# Mutations in a minibinder against a NUDIX domain-containing protein

The target was a NUDIX domain-containing protein from an Anaerolineae bacterium.

Target sequence: MMLGKFIVNVEGAITHEGRYLLGVRGKGETHEAGVLSLIGGKVEPDDISEGILEATLWRELKEEISLEVGSMVYVESHSFAVDPEKPVVDVVFLCQYIGGEPSITDPNEVEALYWMTAKAIQDDPHIPSWTRNSVAKAEQVRLRLGW

Starting binder sequence: ESVRLTAEEFIDRLKEELEDVPEELIEALKEKYSEDIDFIVAPEETIEKFFKKVKDFFKKTSKSASKESISEILSLLFSGR

The predicted pose of the binder on its target:
Amino acid sequence: MMLGKFIVNVEGAITHEGRYLLGVRGKGETHEAGVLSLIGGKVEPDDISEGILEATLWRELKEEISLEVGSMVYVESHSFAVDPEKPVVDVVFLCQYIGGEPSITDPNEVEALYWMTAKAIQDDPHIPSWTRNSVAKAEQVRLRLGW
Amino acid sequence: ESVRLTAEEFIDRLKEELEDVPEELIEALKEKYSEDIDFIVAPEETIEKFFKKVKDFFKKTSKSASKESISEILSLLFSGR
């Protein structure tokens, strides 16, 4: 019996003053280049620690866009398999921005960053439905927490 | 590397790239963009790429200000296409 492998992806619904940070996927991305999405990354096979989802997201945000977040609150998780041989578990956190000057480290990964209201995200048909849905759920959590 | 622009700064730079665009359209873009977006962070090269898409749109359509124009411009600015 062969062991199944999952890609574990984490995404941040990063909020500041009622806005959310979205990035334009760079041309070097294998999927959805040019599409607005949440910022995130994959858990690396060699990373072994407690709190690995949060640690991975914190690292990716710091390294990719020079951004620091504090509190991270679970919003939802999904599973999907665009490639049936590479199933994905994707976990979304609501993240409170606390510092850093956002910047683009590698345009081939993230081409631009936008701080947008949840309403603007909901109303934009060019933003994928799963991203719009994740932000909507994150906004419900944000309002409940009083952020 | 990357620049950080407010919505107004971003649209003012776009205005400098355009010819014969009504001031009413520019003000409408600023108003709409400011309601929805606080700022953009991107390399200068990327910003110029976005502006080129908008310039090409105006050259092909001989544009006057309208609600459809604003929506199309915002779509061009937000996508990598």

All structures and binding effects described here were inferred by computation, and none was observed in an experiment.

Variant 1. E1V changed the binder's first residue, which had no lasting contact with the target, and D36Y replaced an aspartate in the second helix that rested against the target's Ala120. Edited in this way, the binder was predicted to bind less strongly, and the starting design remained the current lead. No reliable pose emerged. A tyrosine ring may have been too bulky beside the target's helix, although the two mutations were not tested separately.

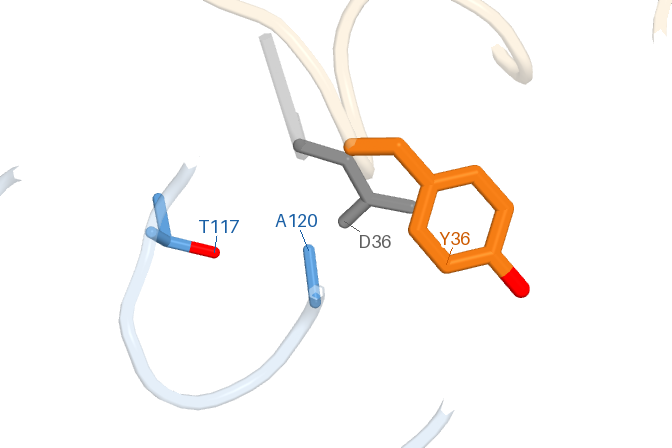
D36Y is shown near the target's Thr117 and Ala120, with the old side chain in gray, the new one in orange and target residues in blue. Throughout, dashed lines are the polar contacts of just the one model drawn; only those that persist from model to model count as bonds in the text.

Variant 2. I37A shortened a binder loop residue that lay against the target's Tyr114. Introducing it lowered predicted binding, and it was not kept. The model could not place the binder with confidence. Alanine probably offered too little hydrophobic surface to the aromatic ring, or too little support to the loop leading into the binder's second strand.

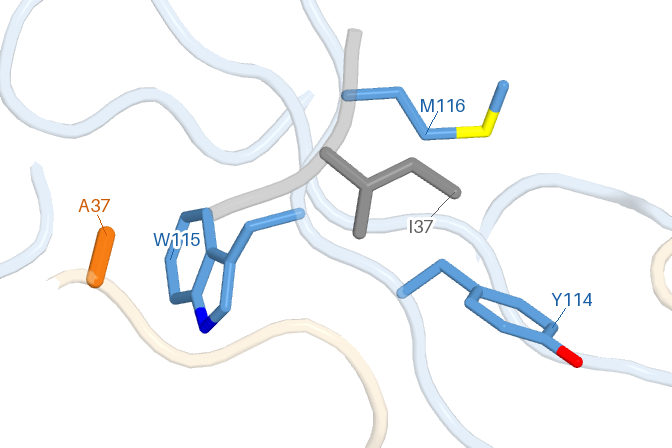
I37A is overlaid on the earlier design's pose, beside the target's Tyr114, Trp115 and Met116.

Variant 3. I37R and I40A replaced two binder isoleucines, one in the loop and one in the second strand, that both packed against the target's Tyr114. The prediction was reduced binding, so the current lead stood. The complex had no dependable arrangement. Exchanging one branched hydrocarbon for a long, charged chain and the other for a methyl group plausibly stripped nonpolar cover from the tyrosine.

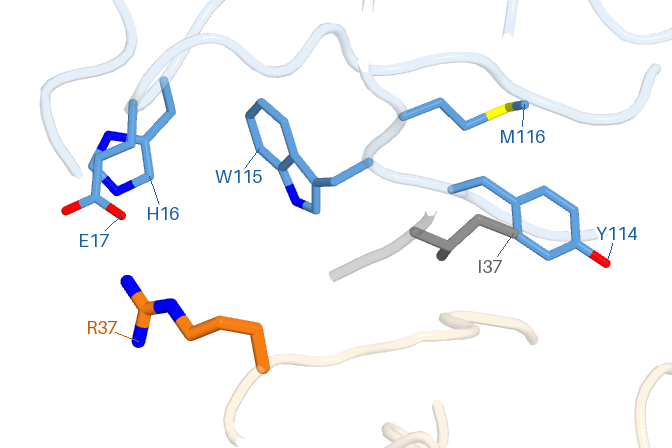
I37R is overlaid on the earlier design's pose, with the target's His16, Glu17, Tyr114, Trp115 and Met116.

Variant 4. Y33F removed a hydroxyl from a residue in the binder's second helix that grazed the target's Tyr114. F78E replaced a phenylalanine in the fourth helix that lightly brushed the target's Val24, Leu36, Tyr114, Met116 and Asp124. Predicted binding with the pair worsened, and both were dropped. The pose was uncertain. A carboxylate would be expected to fit poorly among nonpolar groups and near the target's acidic Asp124, though Y33F may have contributed.

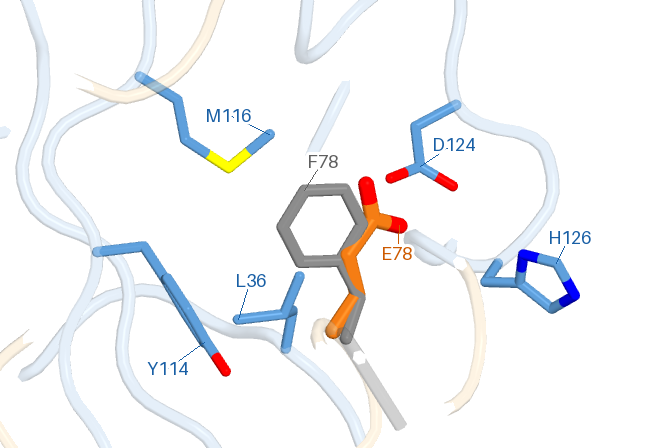
F78E is shown with the target's Leu36, Tyr114, Met116, Asp124 and His126.

Variant 5. A42L enlarged a residue of the binder's second strand that sat against the target's Ala112. With this mutation, the binder was expected to bind less strongly, and alanine was retained. No convincing complex was modelled. Two alanines allow a close approach between chains, and leucine probably needed more room than this spot offered.

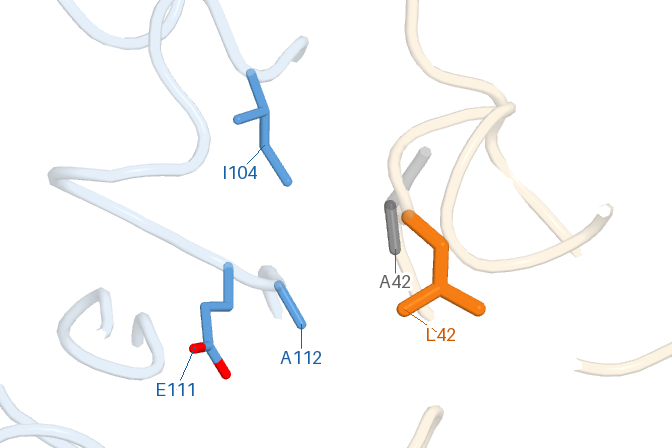
A42L is shown beside the target's Ile104, Glu111 and Ala112.

Variant 6. D38Y replaced an aspartate in the binder's second strand that packed and formed a salt bridge with the target's Arg19, while its backbone hydrogen-bonded to that of the target's Trp115. T46K replaced a threonine in the third helix that touched the target's Glu111. Introducing them lowered predicted binding, and neither was adopted. The binder's position could not be established. Both side chains had grown, so crowding at either site was a possible cause.

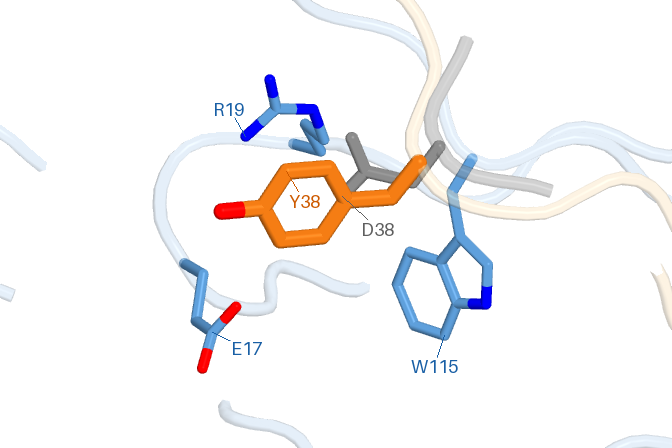
D38Y is shown near the target's Glu17, Arg19 and Trp115.

Variant 7. I37L rearranged the binder side chain lying against the target's Tyr114, and F39W enlarged a strand residue whose backbone paired with the target's Trp115. The computed verdict was reduced binding, leaving the current lead in place. No pose could be trusted. Leucine branches farther from the backbone than isoleucine and may have fitted the loop less well, or the larger indole of tryptophan may have obstructed strand pairing.

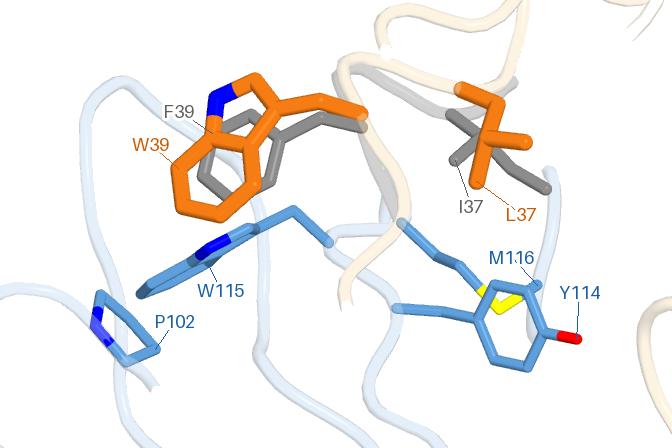
F39W and I37L are shown with the target's Pro102, Tyr114, Trp115 and Met116.

Variant 8. F39N put a small polar residue at the same strand position, where phenylalanine had made a backbone hydrogen bond with the target's Trp115. Predicted binding held about level, and the current lead was unchanged. The binder's Asn39 kept that bond, although its Asp38 lost the salt bridge to the target's Arg19. Main-chain bonding needs no aromatic ring, which probably explained the tolerance.

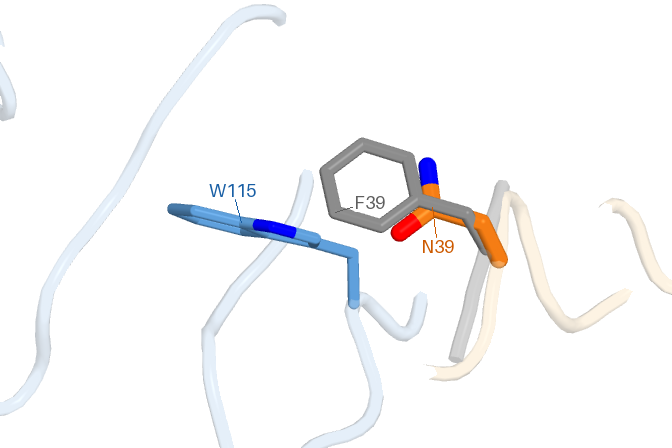
F39N is shown beside the target's Trp115.

Variant 9. D38E lengthened the binder's acidic partner for the target's Arg19, and I40M replaced the strand isoleucine that rested on the target's Tyr114. So edited, the binder was predicted to bind less strongly, and the variant was set aside. Its placement was unresolved. The charge and the hydrophobic character were both preserved, which suggested a problem of shape or flexibility at one or both positions.

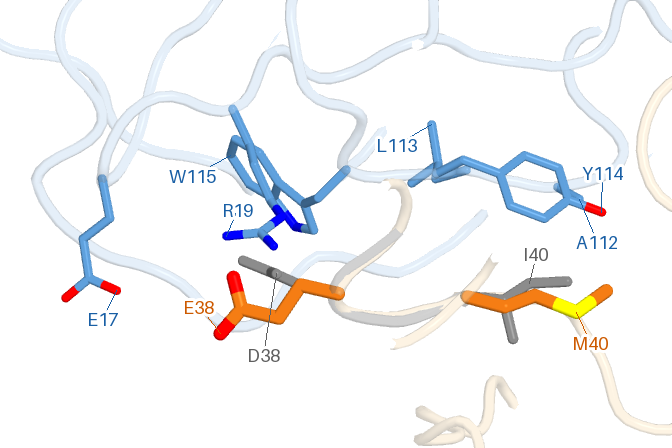
D38E and I40M are shown with the target's Glu17, Arg19, Ala112, Leu113, Tyr114 and Trp115.

Variant 10. E35D shortened an acidic residue in the binder's second helix that only skimmed the target's Thr117. Introducing it left predicted binding essentially intact, and it was not carried forward. Aspartate made the same faint contact. A residue so peripheral probably had little to gain or lose from a conservative exchange.

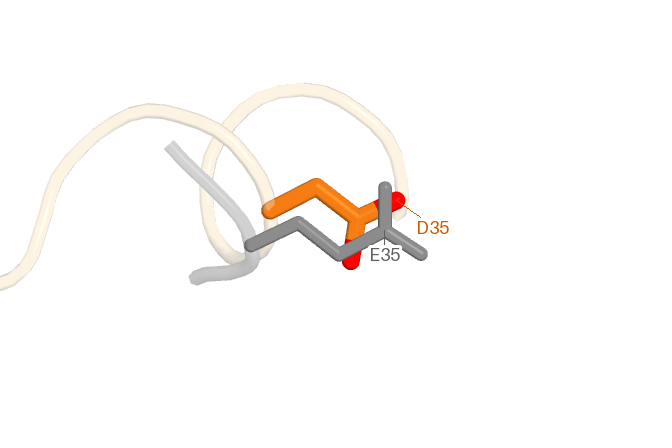
E35D is shown with no target residue close enough to be drawn.

Variant 11. D38E again extended the binder aspartate that paired with the target's Arg19, now alongside S75D, which replaced a serine in the fourth helix that hydrogen-bonded to the target's His126. The predicted effect was reduced binding, and the starting design stayed ahead. The model found no secure pose. Glutamate at binder position 38 had now appeared in two unfavorable variants, hinting that it was too long, but neither isolated it. The new aspartate could also have disturbed the bond to the histidine.

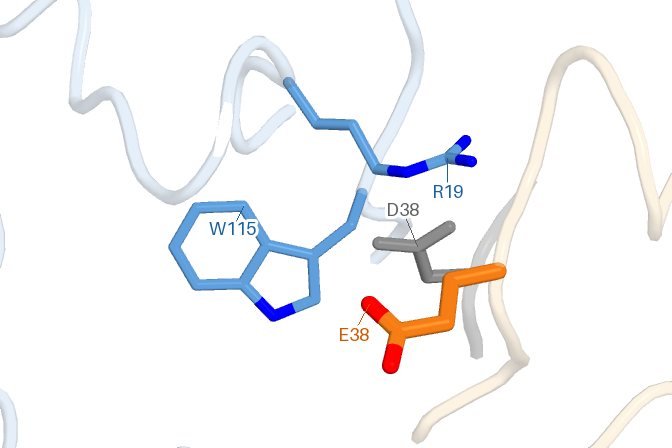
D38E is shown near the target's Arg19 and Trp115.

Variant 12. F10M changed a residue in the binder's first helix with no persistent target contact, and F78R replaced the phenylalanine that loosely bordered the target's Val24, Leu36, Tyr114, Met116 and Asp124. Predicted binding with these mutations improved, and the variant became the current lead. The binder's Met10 still made no steady contact, whereas its Arg78 packed against the target's Leu36, Tyr114 and Met116 and formed a salt bridge with Asp124. Arginine seemed suited to this mixed surface, laying its aliphatic stem on the nonpolar groups while its charged tip reached the acid, though this pair alone could not assign the credit. Elsewhere, the binder's Ser2 and Pro43 lost their contacts in the region of the target's Ser103 and Ile104.

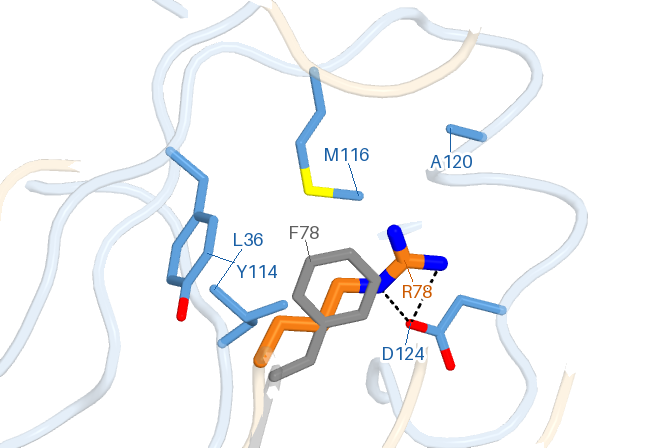
F78R is shown with the target's Leu36, Tyr114, Met116, Ala120 and Asp124.

Variant 13. F39N replaced a binder phenylalanine that, in the current lead, packed against the target's Trp115. K49R replaced a lysine in the third helix that formed a salt bridge with the target's Glu111. With both mutations, the binder was predicted to bind more strongly, and they were carried forward. Its Asn39 made a backbone hydrogen bond to the target's Trp115. Its Arg49 kept the salt bridge and also packed against the target's Lys27, despite their like charges. Since F39N had been neutral in the starting design, the broader guanidinium group was a plausible source of the gain, but K49R was never tested alone.

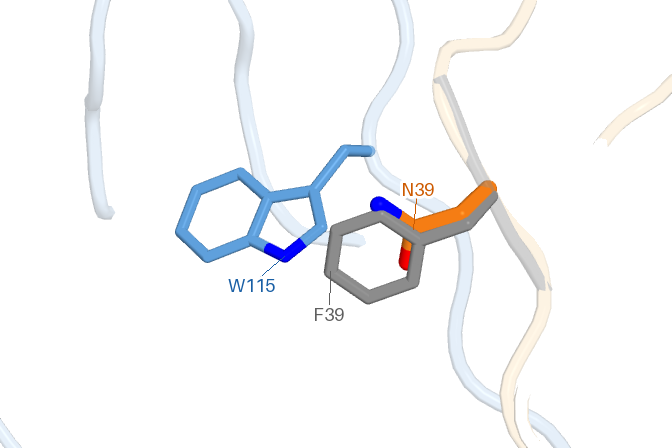
F39N is shown next to the target's Trp115.

Variant 14. R78F restored the binder's original phenylalanine in place of the arginine that contacted the target's Leu36, Tyr114, Met116 and Asp124. Introducing it lowered predicted binding sharply, so arginine stayed. The model no longer settled on a pose. This single mutation showed how much the current lead depended on its Arg78, probably because phenylalanine could offer nonpolar surface but no charge to pair with the aspartate.

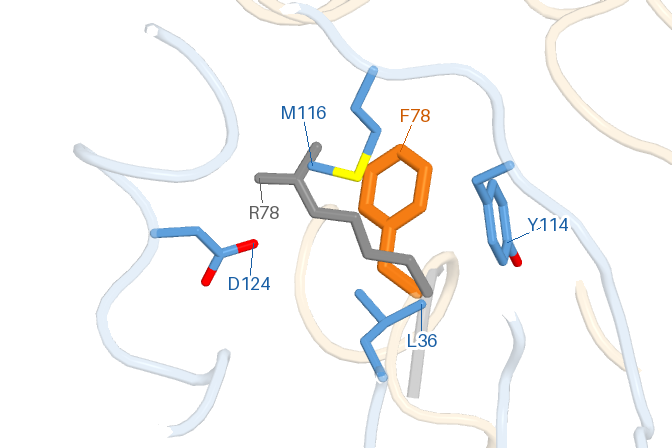
R78F is shown with the target's Leu36, Tyr114, Met116 and Asp124.

Variant 15. V41I added a carbon to a residue of the binder's second strand that both packed against the target's Leu113 and shared backbone hydrogen bonding with it. The prediction was enhanced binding, and this variant became the current lead. The binder's Ile41 kept both interactions and also reached the target's Pro102. Isoleucine probably filled a little more nonpolar space while retaining the β-branching that favors strands. Elsewhere, the binder's Asp38 regained its salt bridge with the target's Arg19, and its Ser75 stopped packing against the target's His126.

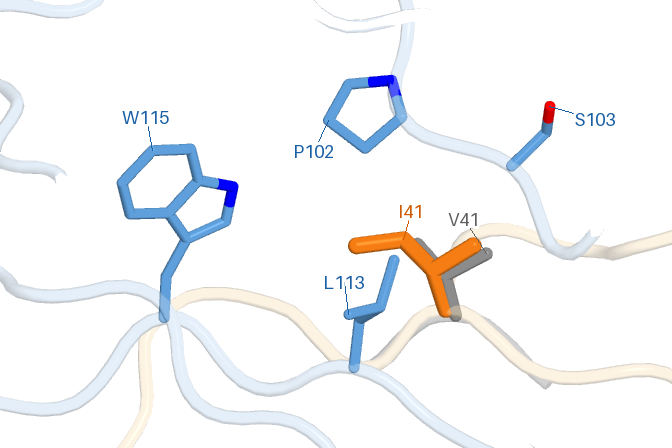
V41I is shown with the target's Pro102, Ser103, Leu113 and Trp115.

Variant 16. A42W replaced the binder alanine facing the target's Ala112, and R78Y replaced the arginine that bridged to the target's Asp124 across Leu36, Tyr114 and Met116. Predicted binding with the pair worsened greatly, and both were discarded. No credible pose was obtained. Either could have been responsible, since A42L had already suggested little room at the first site and R78F a need for positive charge at the second.

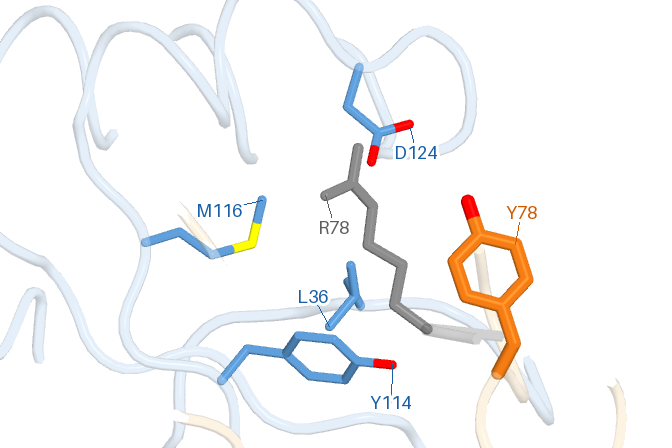
R78Y is shown with the target's Leu36, Tyr114, Met116 and Asp124.

Variant 17. I37V trimmed the binder loop residue resting on the target's Tyr114. D38G removed the side chain that packed and formed a salt bridge with the target's Arg19, at a position whose backbone bonded to the target's Trp115. Edited in this way, the binder was predicted to bind more strongly, and both mutations were kept. Its Val37 only brushed the target's Arg19, Tyr114, Trp115 and Met116, while its Gly38 preserved the backbone bond. The binder's Arg81 gained a salt bridge with the target's Glu32, whereas contacts from its Ser2 and Pro43 to the target's Ile104, and from its Thr46 to the target's Glu111, were lost. The local contacts did not explain the improvement. Smaller residues may have let the binder settle differently, and the salt bridge to the target's Arg19 appeared dispensable.

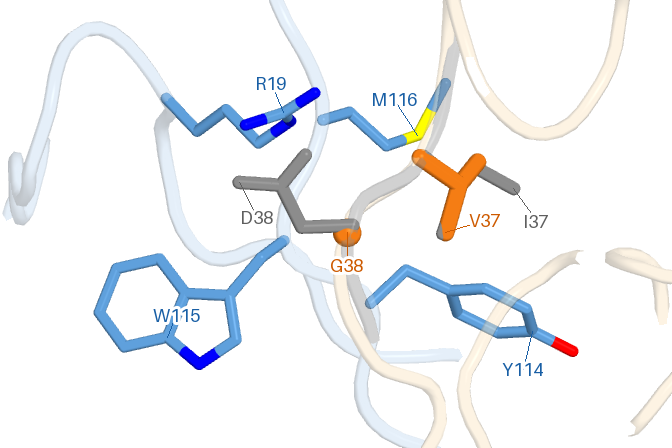
D38G and I37V are shown with the target's Arg19, Tyr114, Trp115 and Met116.

Variant 17 was the best design overall. It carried F10M, I37V, D38G, F39N, V41I, K49R and F78R, had a confidently modelled interface, and was predicted to bind far better than the starting design.

Final binder sequence: ESVRLTAEEMIDRLKEELEDVPEELIEALKEKYSEDVGNIIAPEETIERFFKKVKDFFKKTSKSASKESISEILSLLRSGR

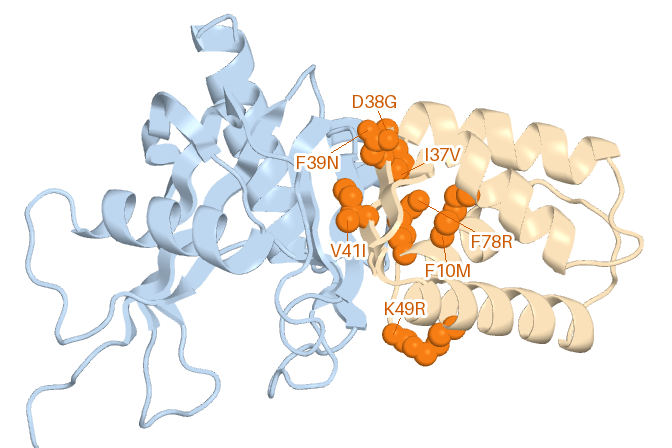
The whole final complex is shown with the target in pale blue, the binder in pale orange and the side chains that differ from the start as orange spheres.

The predictions favored a binder that paired a strand with the target's strand around Leu113 and Trp115, through the backbones of binder residues 38, 39 and 41. Along this stretch they favored isoleucine at 40 against the target's Tyr114, isoleucine at 41 against Leu113, and a small alanine at 42 against Ala112, which the binder's Phe50 also contacted. Binder position 37 did best with β-branched isoleucine or valine, while 38 and 39 accepted glycine and asparagine.

The clearest side-chain preference was for arginine at binder position 78, covering the target's Leu36, Tyr114 and Met116 and pairing with Asp124. A positive residue at binder position 49 met the target's Glu111, and the binder's Arg4 and Arg81 added salt bridges to the target's Glu101 and Glu32. The binder's Asp36 bonded to the backbone of the target's Thr117, its Ser75 and Leu77 to the target's His126 and Tyr114, and its Ser79 and Gly80 to the target's Gly34.

The predictions argued against enlarging binder position 42, shrinking 37 to alanine, or exchanging the arginine at 78 for an aromatic residue. On the weaker evidence of paired mutations, they also disfavored an acid at 75 or 78, larger side chains at 36, 38 or 39, and giving up the isoleucine at 40.